# Side-chain swaps in a nanobody against a Bacillus DUF4352 protein

The target is a DUF4352 domain-containing protein from Bacillus.

Target sequence: MLYQNPPLIEVNQEQDHNGYKMIVKKIEIADKETLVYFTAKNDATAAFNFYDFNSKLIVNGQQLEYQDNYEAKYPKIPQGMMPGVTSDAVLTFPKLPIEQGELQLILEGSSENYDITLEPFNYKIKF

Starting nanobody, numbered sequentially along the chain: QVQLVESGGGSVQPGESLRLSCQASGRILKILMMAWYRQAPGKQRELVARITSSGVISYGDSAWGRFTISRDNTRNTVYLQMTSLNVEDTAVYYCNGVFRLADRPSKIANYWGRGTQVTVSS

Backbone model:
């Protein structure tokens, strides 16, 4: 890749925990923030809750603080996302301090079936 | 495993104030977020306010400028101070919380209270 006008990291990584799927599509390094584009898909039998405020983006041993989705500027995963539903969403973090390297993204959610405990959705991403 | 109990609801006239409380109890390792939602008849449940473990506060459109969320970590309690109430604020107000549980293995879980009725009428 020689040139890319927007600083965009193609990711396209899926994690599947008990039929709850979280697909990180891409990461955009915008002027003042980092945008994480992802999709949640509920292929399970109970509703899914995603906890945006608990998302972590880690680079060079530094955790970047999740930024609130003020005034619902970006799409978000609905509360109690029902079986069969797919939703696209965007998380924001402060701008990445480096233009290349490796980052870790951690997304967390839970099943409304109390017998199911979901592991965190963990992604290692080179850029 | 976690119980959320709301209190402070009631009937008031337009322009008056109310303070709601919600106390969490159970095997809680950490409170990750507590929030107030409301649901009026025939409408979807909507966020009123939330506060995260790091102290970040978000308000829904209906609450901005009139309602204040606050937290007492020593009592695992969240409050909603509502001022300048009007008829459109009539709803059931629900406490919502997300917790890291003290269970093994530790997990994150979402709980709702039963709600408290707020009625604003002249």
């Amino acid at each position: 890749m020689l040139y890319q006008n927007p600083p965009l990291i193609e990711v396209n990584q899926e994690q599947d925990h008990n039929g709850y799927k979280m697909i990180v599509k891409k990461i955009e390094i915008a002027d003042k923030e980092t945008l994480v584009y992802f999709t949640a898909k509920n292929d399970a039998t109970a509703a899914f809750n995603f906890y945006d405020f608990n998302s972590k983006l880690i680079v060079n041993g530094q955790q970047l603080e999740y930024q609130d989705n003020y005034e619902a500027k970006y799409p978000k995963i609905p509360q109690g996302m029902m079986p069969g539903v797919t939703s696209d969403a965007v998380l924001t973090f402060p701008k990445l301090p480096i233009e290349q390297g490796e980052l870790q993204l951690i997304l967390e959610g839970s099943s409304e079936n109390y017998d199911i405990t979901l592991e965190p959705f963990n992604y290692k991403i080179k850029f | 495993q976690v119980q959320l109990v709301e209190s402070g609801g009631g009937s008031v006239q337009p322009g008056e104030s109310l303070r709601l409380s919600c106390q969490a109890s159970g095997r809680i390792l950490k409170i990750l977020m507590m929030a107030w939602y409301r649901q009026a008849p025939g409408k979807q449940r909507e966020l009123v306010a939330r506060i995260t473990s790091s102290g970040v506060i978000s308000y829904g459109d209906s609450a901005w400028g009139r309602f204040t969320i606050s937290r007492d970590n020593t009592r695992n309690t969240v409050y909603l101070q509502m001022t300048s109430l009007n008829v459109e604020d009539t709803a059931v107000y629900y406490c919502n919380g997300v917790f890291r549980l003290a269970d093994r293995p530790s997990k994150i879980a979402n709980y709702w209270g039963r709600g408290t009725q707020v009625t604003v009428s002249s």

All structures and changes in binding described here are computed, not measured.

## A109->F

Consider A109->F in the binder's CDR3. Does it raise, lower, or preserve binding?

Prediction: It raises binding. Alanine only grazes target Y51, whereas phenylalanine rests against target Y114, plausibly burying more surface between the rings. Binder R104 gains hydrogen bonds to the target's Y114 backbone and T117, while binder K107 shifts its bond from the backbone of Y114 to that of S111. This variant becomes the parent sequence.

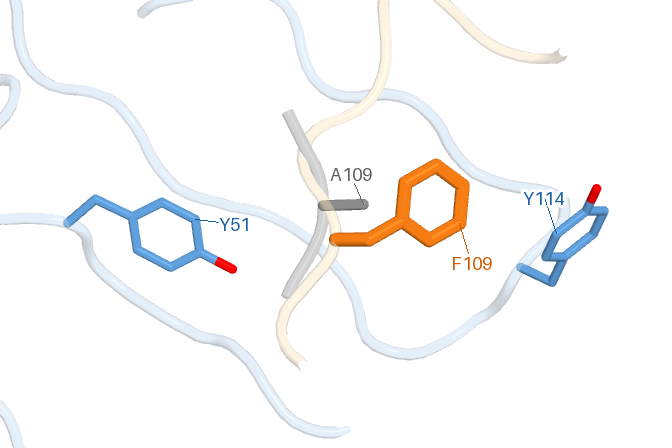
A109->F beside target Y51 and Y114, with the old side chain gray, the new one orange and target residues blue. In every panel, a dashed line is a polar contact in that particular model; the description keeps to bonds found in a majority of the models.

## S58->Y

With S58->Y in CDR2, does the binder become less sticky toward the target?

Prediction: Yes, far less sticky. Serine hydrogen-bonds to target D68, and the variant finds no reliable binding position. Tyrosine also has a hydroxyl, but probably holds it too far out on a bulky ring. The parent sequence stays.

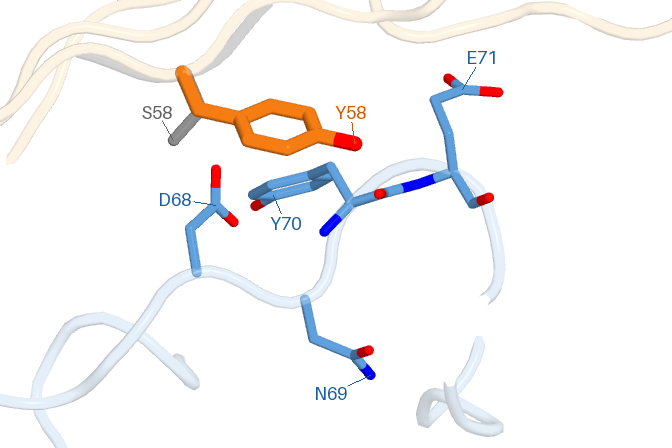
S58->Y overlaid on the parent's pose, near target D68 and Y70.

## I108->V

Is the CDR3 variant I108->V predicted to bind more strongly?

Prediction: No, it appears to bind far more weakly. Isoleucine lies against target Y51, and its backbone hydrogen-bonds to target S110. With valine, the complex is uncertain, suggesting that even one carbon's worth of nonpolar contact matters here. The swap is dropped.

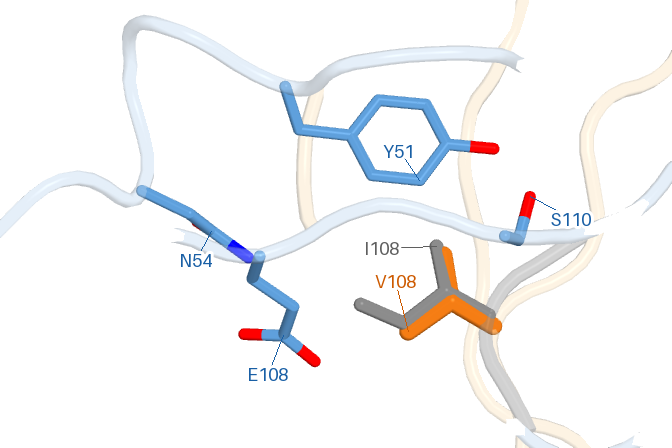
I108->V near target Y51 and S110.

## G55->D/L101->P/N110->D

Consider G55->D in CDR2 with L101->P/N110->D in CDR3. Does binding rise, fall, or hold?

Prediction: It rises. Binder position 55 has no lasting target contact either way. P101 touches target Y114, which leucine did not, and may stiffen the loop. D110 keeps asparagine's contact with target Y51, adds a hydrogen bond to it and reaches target N49.

Elsewhere, binder D61 forms a salt bridge with target K73. Binder D103 and R104 settle against target Y114, though R104 loses its hydrogen bonds to Y114 and T117. This variant alone cannot apportion credit, and all three swaps enter the parent sequence.

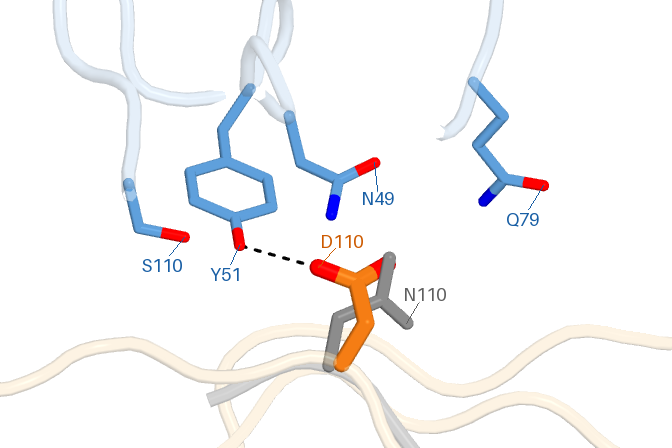
N110->D among target N49, Y51 and Q79.

## S106->L/D110->Q/Y111->F

With S106->L/D110->Q/Y111->F in CDR3, does the binder lose stickiness?

Prediction: Yes, a great deal. L106 loses serine's faint contact with target T117, while F111 sits more closely against target Y114. Q110 hydrogen-bonds to target N49 and Q79 and, through its backbone, to Y51. However, binder R100 loses its salt bridge with target E108, P101 leaves target Y114, and K107 releases the target's S111 backbone. These losses may outweigh the gains, and the variant is discarded.

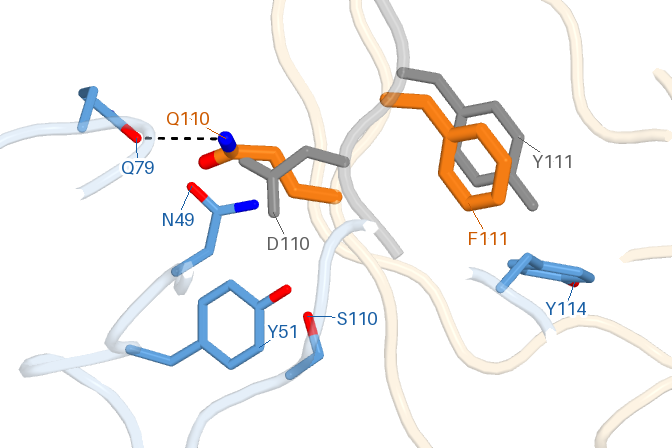
D110->Q/Y111->F near target N49, Y51, Q79 and Y114.

## D110->N

Is the CDR3 variant D110->N predicted to bind more strongly?

Prediction: No, it appears much weaker, with no dependable pose. Restoring asparagine alone shows that aspartate matters in this parent sequence, perhaps because its charged carboxylate better accepts a hydrogen bond from target Y51. The starting design accommodates asparagine, so context probably matters too. D110 stays.

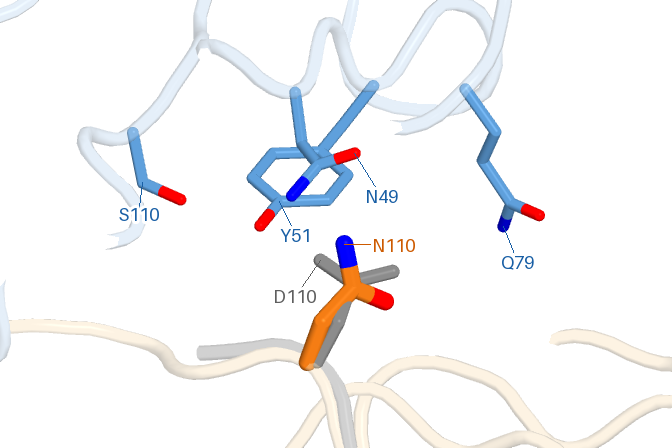
D110->N overlaid on the parent's pose, beside target N49 and Y51.

## L32->R/R50->S/F109->L

Consider L32->R/R50->S/F109->L, spanning CDR1, CDR2 and CDR3. Does it raise, lower, or preserve binding?

Prediction: It lowers binding sharply, leaving the pose unresolved. In the parent sequence, L32 brushes target F53 and N54, R50 forms salt bridges with target D52 and D68 while touching F53, and F109 meets target E112 and Y114. Losing the positive charge or the ring could each be costly, but neither is isolated. No swap is kept.

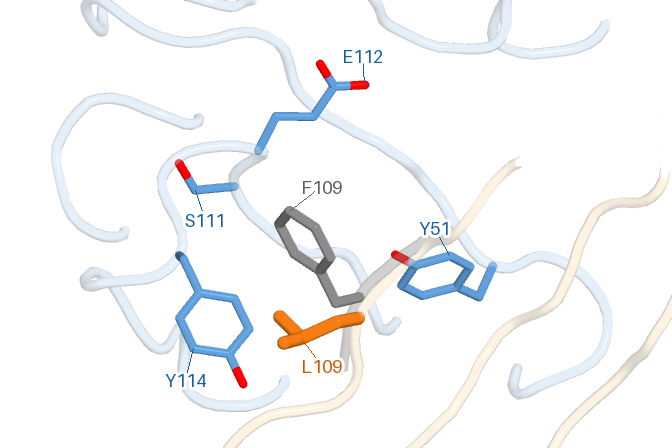
F109->L overlaid on the parent's pose, near target E112 and Y114.

## K107->R

Does K107->R in CDR3 make the binder less sticky?

Prediction: Yes, less sticky. Lysine hydrogen-bonds to the backbone of target S111, N113 and I116 and leans on Y114. Arginine adds contact with target T117 but loses the N113 bond. Binder P101 and D103 also leave target Y114, although R104 gains a bond to its backbone. Lysine's compact tip probably fits this loop better, and it is retained.

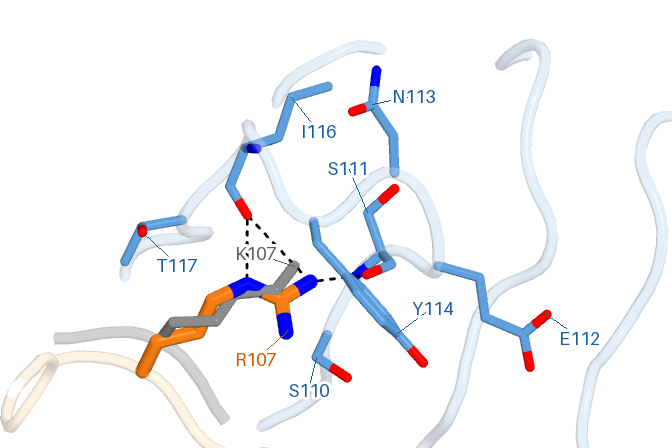
K107->R beside target S111, N113, Y114, I116 and T117.

## R104->G

Is R104->G in CDR3 predicted to strengthen binding?

Prediction: No, binding appears far weaker. Arginine lies along target Y114 and D115, forming a salt bridge with the latter, while glycine makes no lasting contact. Binder P101 and D103 lose Y114 too, despite new K107 contacts nearby. Arginine may therefore help hold its neighbors in place. The parent sequence stands.

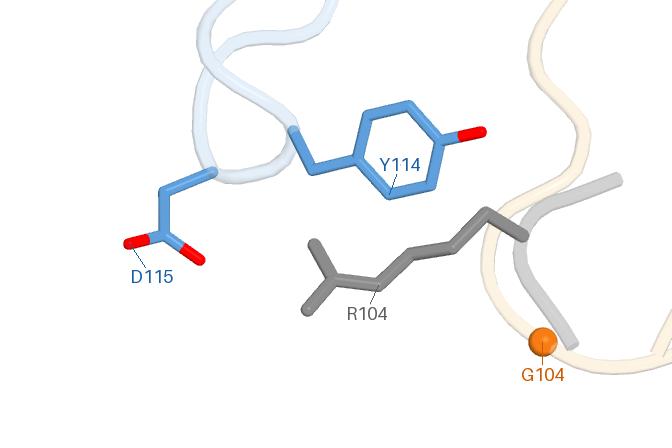
R104->G next to target Y114 and D115.

## R50->N/D103->L/I108->V

Consider R50->N in CDR2 with D103->L/I108->V in CDR3. Does binding rise, fall, or hold?

Prediction: It falls steeply, and no trustworthy complex emerges. Asparagine cannot form salt bridges with target D52 and D68, and leucine cannot replace D103's side-chain hydrogen bonding near target Y114. I108->V is already damaging alone, so the cost of the other swaps is unknown. All are dropped.

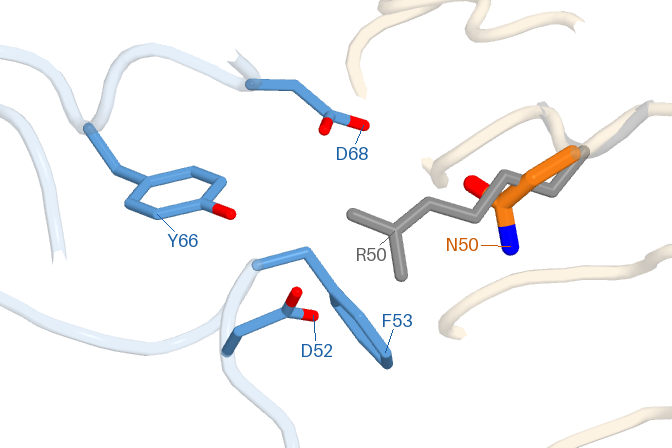
R50->N overlaid on the parent's pose, near target D52, F53 and D68.

## M33->Y

With M33->Y in CDR1, does the binder become less sticky?

Prediction: Yes, much less, with no settled pose. Flexible methionine fits against target F53, which binder R50, T52 and V98 also touch. A rigid tyrosine ring may be too bulky for that shared space. M33 stays.

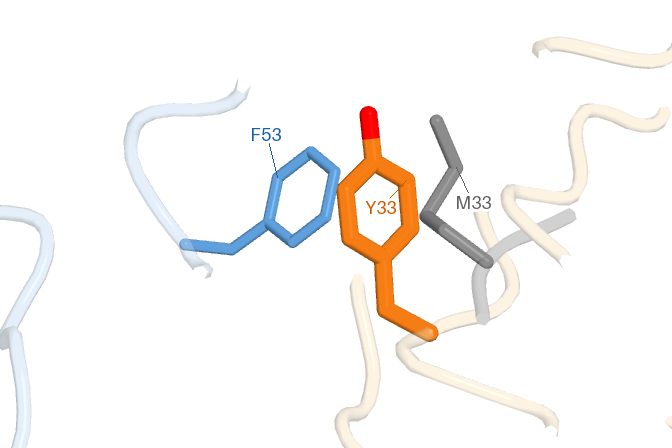
M33->Y beside target F53.

## D55->G/A102->E/S106->G

Is D55->G in CDR2 with A102->E/S106->G in CDR3 predicted to bind more strongly?

Prediction: No, it appears comparable. Binder positions 55 and 102 make no lasting target contact before or after, and 106 still only skims target T117. This suggests that D55 contributes little to the earlier gain. The parent sequence is unchanged.

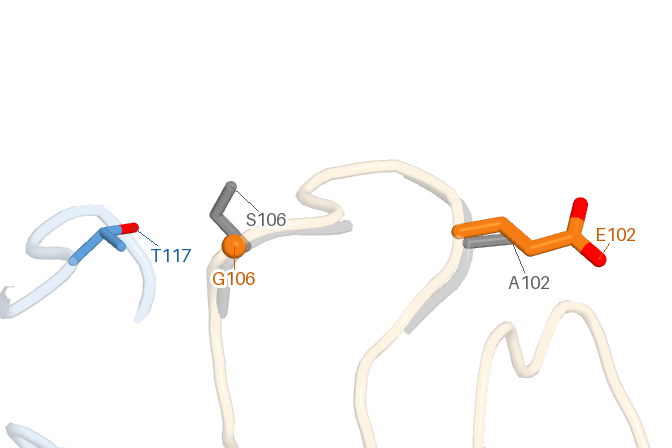
S106->G/A102->E, with target T117.

## K107->I/I108->Y/F109->S

Consider K107->I/I108->Y/F109->S in CDR3. Does it raise, lower, or preserve binding?

Prediction: It lowers binding greatly, and the binder's placement becomes uncertain. Isoleucine lacks lysine's amino group for bonding to the target backbone, tyrosine may crowd target Y51, and serine removes the ring beside target Y114. Their effects cannot be separated, and none is kept.

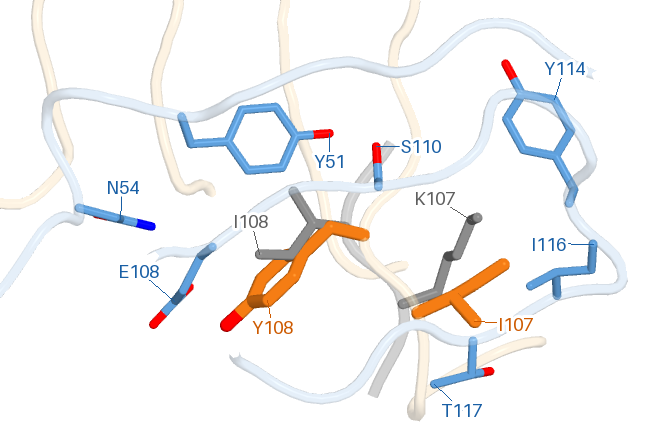
K107->I/I108->Y near target Y51, S110, Y114 and I116.

## L32->H/R50->Q/I108->S

With L32->H/R50->Q/I108->S across all three CDRs, does the binder lose stickiness?

Prediction: Yes, severely, with no credible pose. Histidine adds polarity near target F53, glutamine removes the charge facing target D52 and D68, and serine offers target Y51 little nonpolar surface. The last swap fits the valine result, though any could contribute. The variant is set aside.

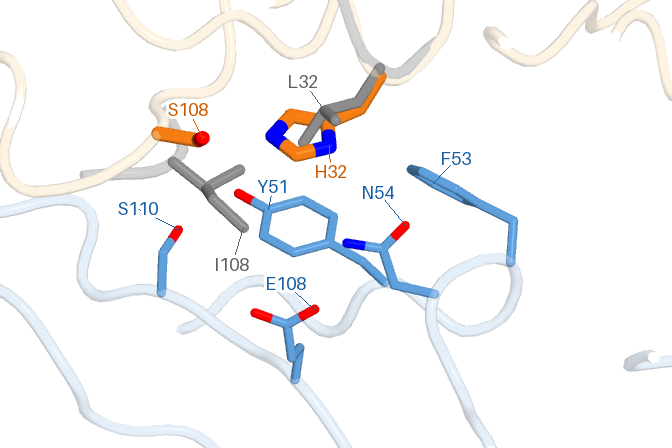
I108->S/L32->H overlaid on the parent's pose, near target Y51, F53 and N54.

## L32->R/S58->T/F109->Y

Is L32->R/S58->T/F109->Y, with a swap in each CDR, predicted to bind more strongly?

Prediction: No, it appears far weaker and lacks a reliable pose. Arginine brings charge near target F53, threonine adds a methyl beside target D68, and tyrosine adds a hydroxyl near target E112 and Y114. The parent's contacts do not reveal which is responsible. None is carried forward.

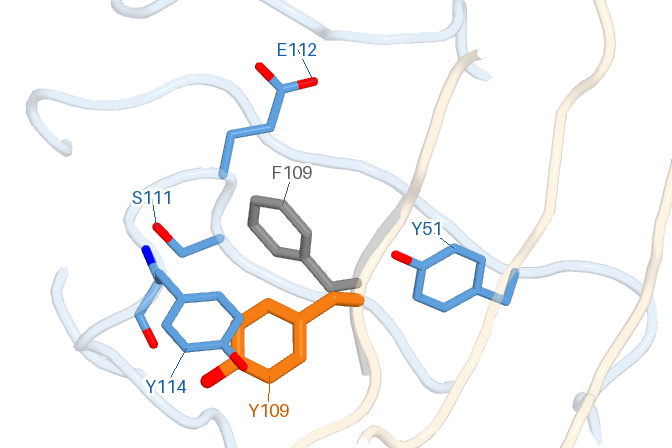
F109->Y overlaid on the parent's pose, beside target E112 and Y114.

## L32->M/R104->H/K107->Y

Consider L32->M in CDR1 with R104->H/K107->Y in CDR3. Does binding rise, fall, or hold?

Prediction: It falls a long way, with no well-defined complex. Methionine is a mild change near target F53. Mostly neutral histidine is a poor salt-bridge partner for target D115, and tyrosine is unlikely to reproduce lysine's bonds to the target backbone. Both fit the earlier single swaps at these positions, though neither is isolated here. The parent sequence stays.

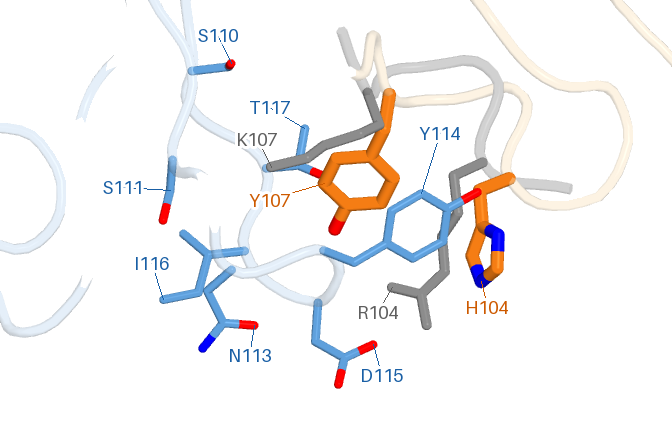
K107->Y/R104->H overlaid on the parent's pose, near target S111, Y114, D115 and I116.

## The overall best design

Final sequence: QVQLVESGGGSVQPGESLRLSCQASGRILKILMMAWYRQAPGKQRELVARITSSDVISYGDSAWGRFTISRDNTRNTVYLQMTSLNVEDTAVYYCNGVFRPADRPSKIFDYWGRGTQVTVSS

This design carries G55->D/L101->P/A109->F/N110->D. It is predicted to bind far better than the start, with a confidently modelled interface.

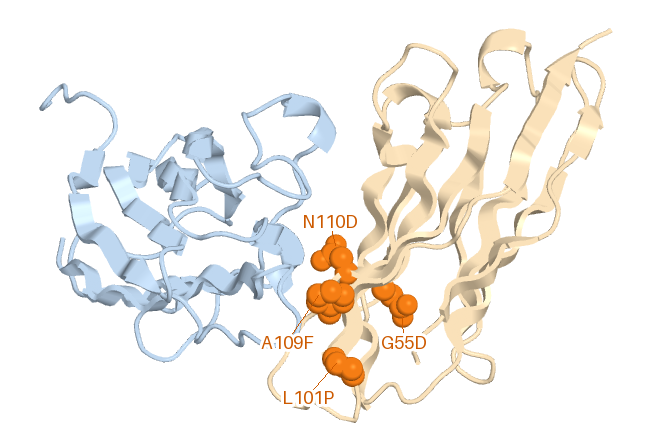
The final complex, with the target pale blue, the binder pale orange and side chains that differ from the start as orange spheres.

## What this target wants

The predictions favor close fits around three aromatic target residues. F53 suits flexible M33, supported by binder T52 and V98. Y51 suits nonpolar I108 and hydrogen-bonding D110. Y114 suits the ring of F109, alongside binder P101, D103 and R104.

Around these, the models pair binder R50 with target D52 and D68, R100 with E108, R104 with D115, and D61 with K73. Of these pairs, only R104 is tested alone. They also favor small S58 facing target D68, and lysine at 107 for the target's backbone from S111 to I116.

The predictions argue against tyrosine at binder positions 33 or 58, glycine at 104, and even the conservative swaps K107->R, I108->V and D110->N. Positions 55, 102 and 106 appear more forgiving, at least for the swaps tried together there.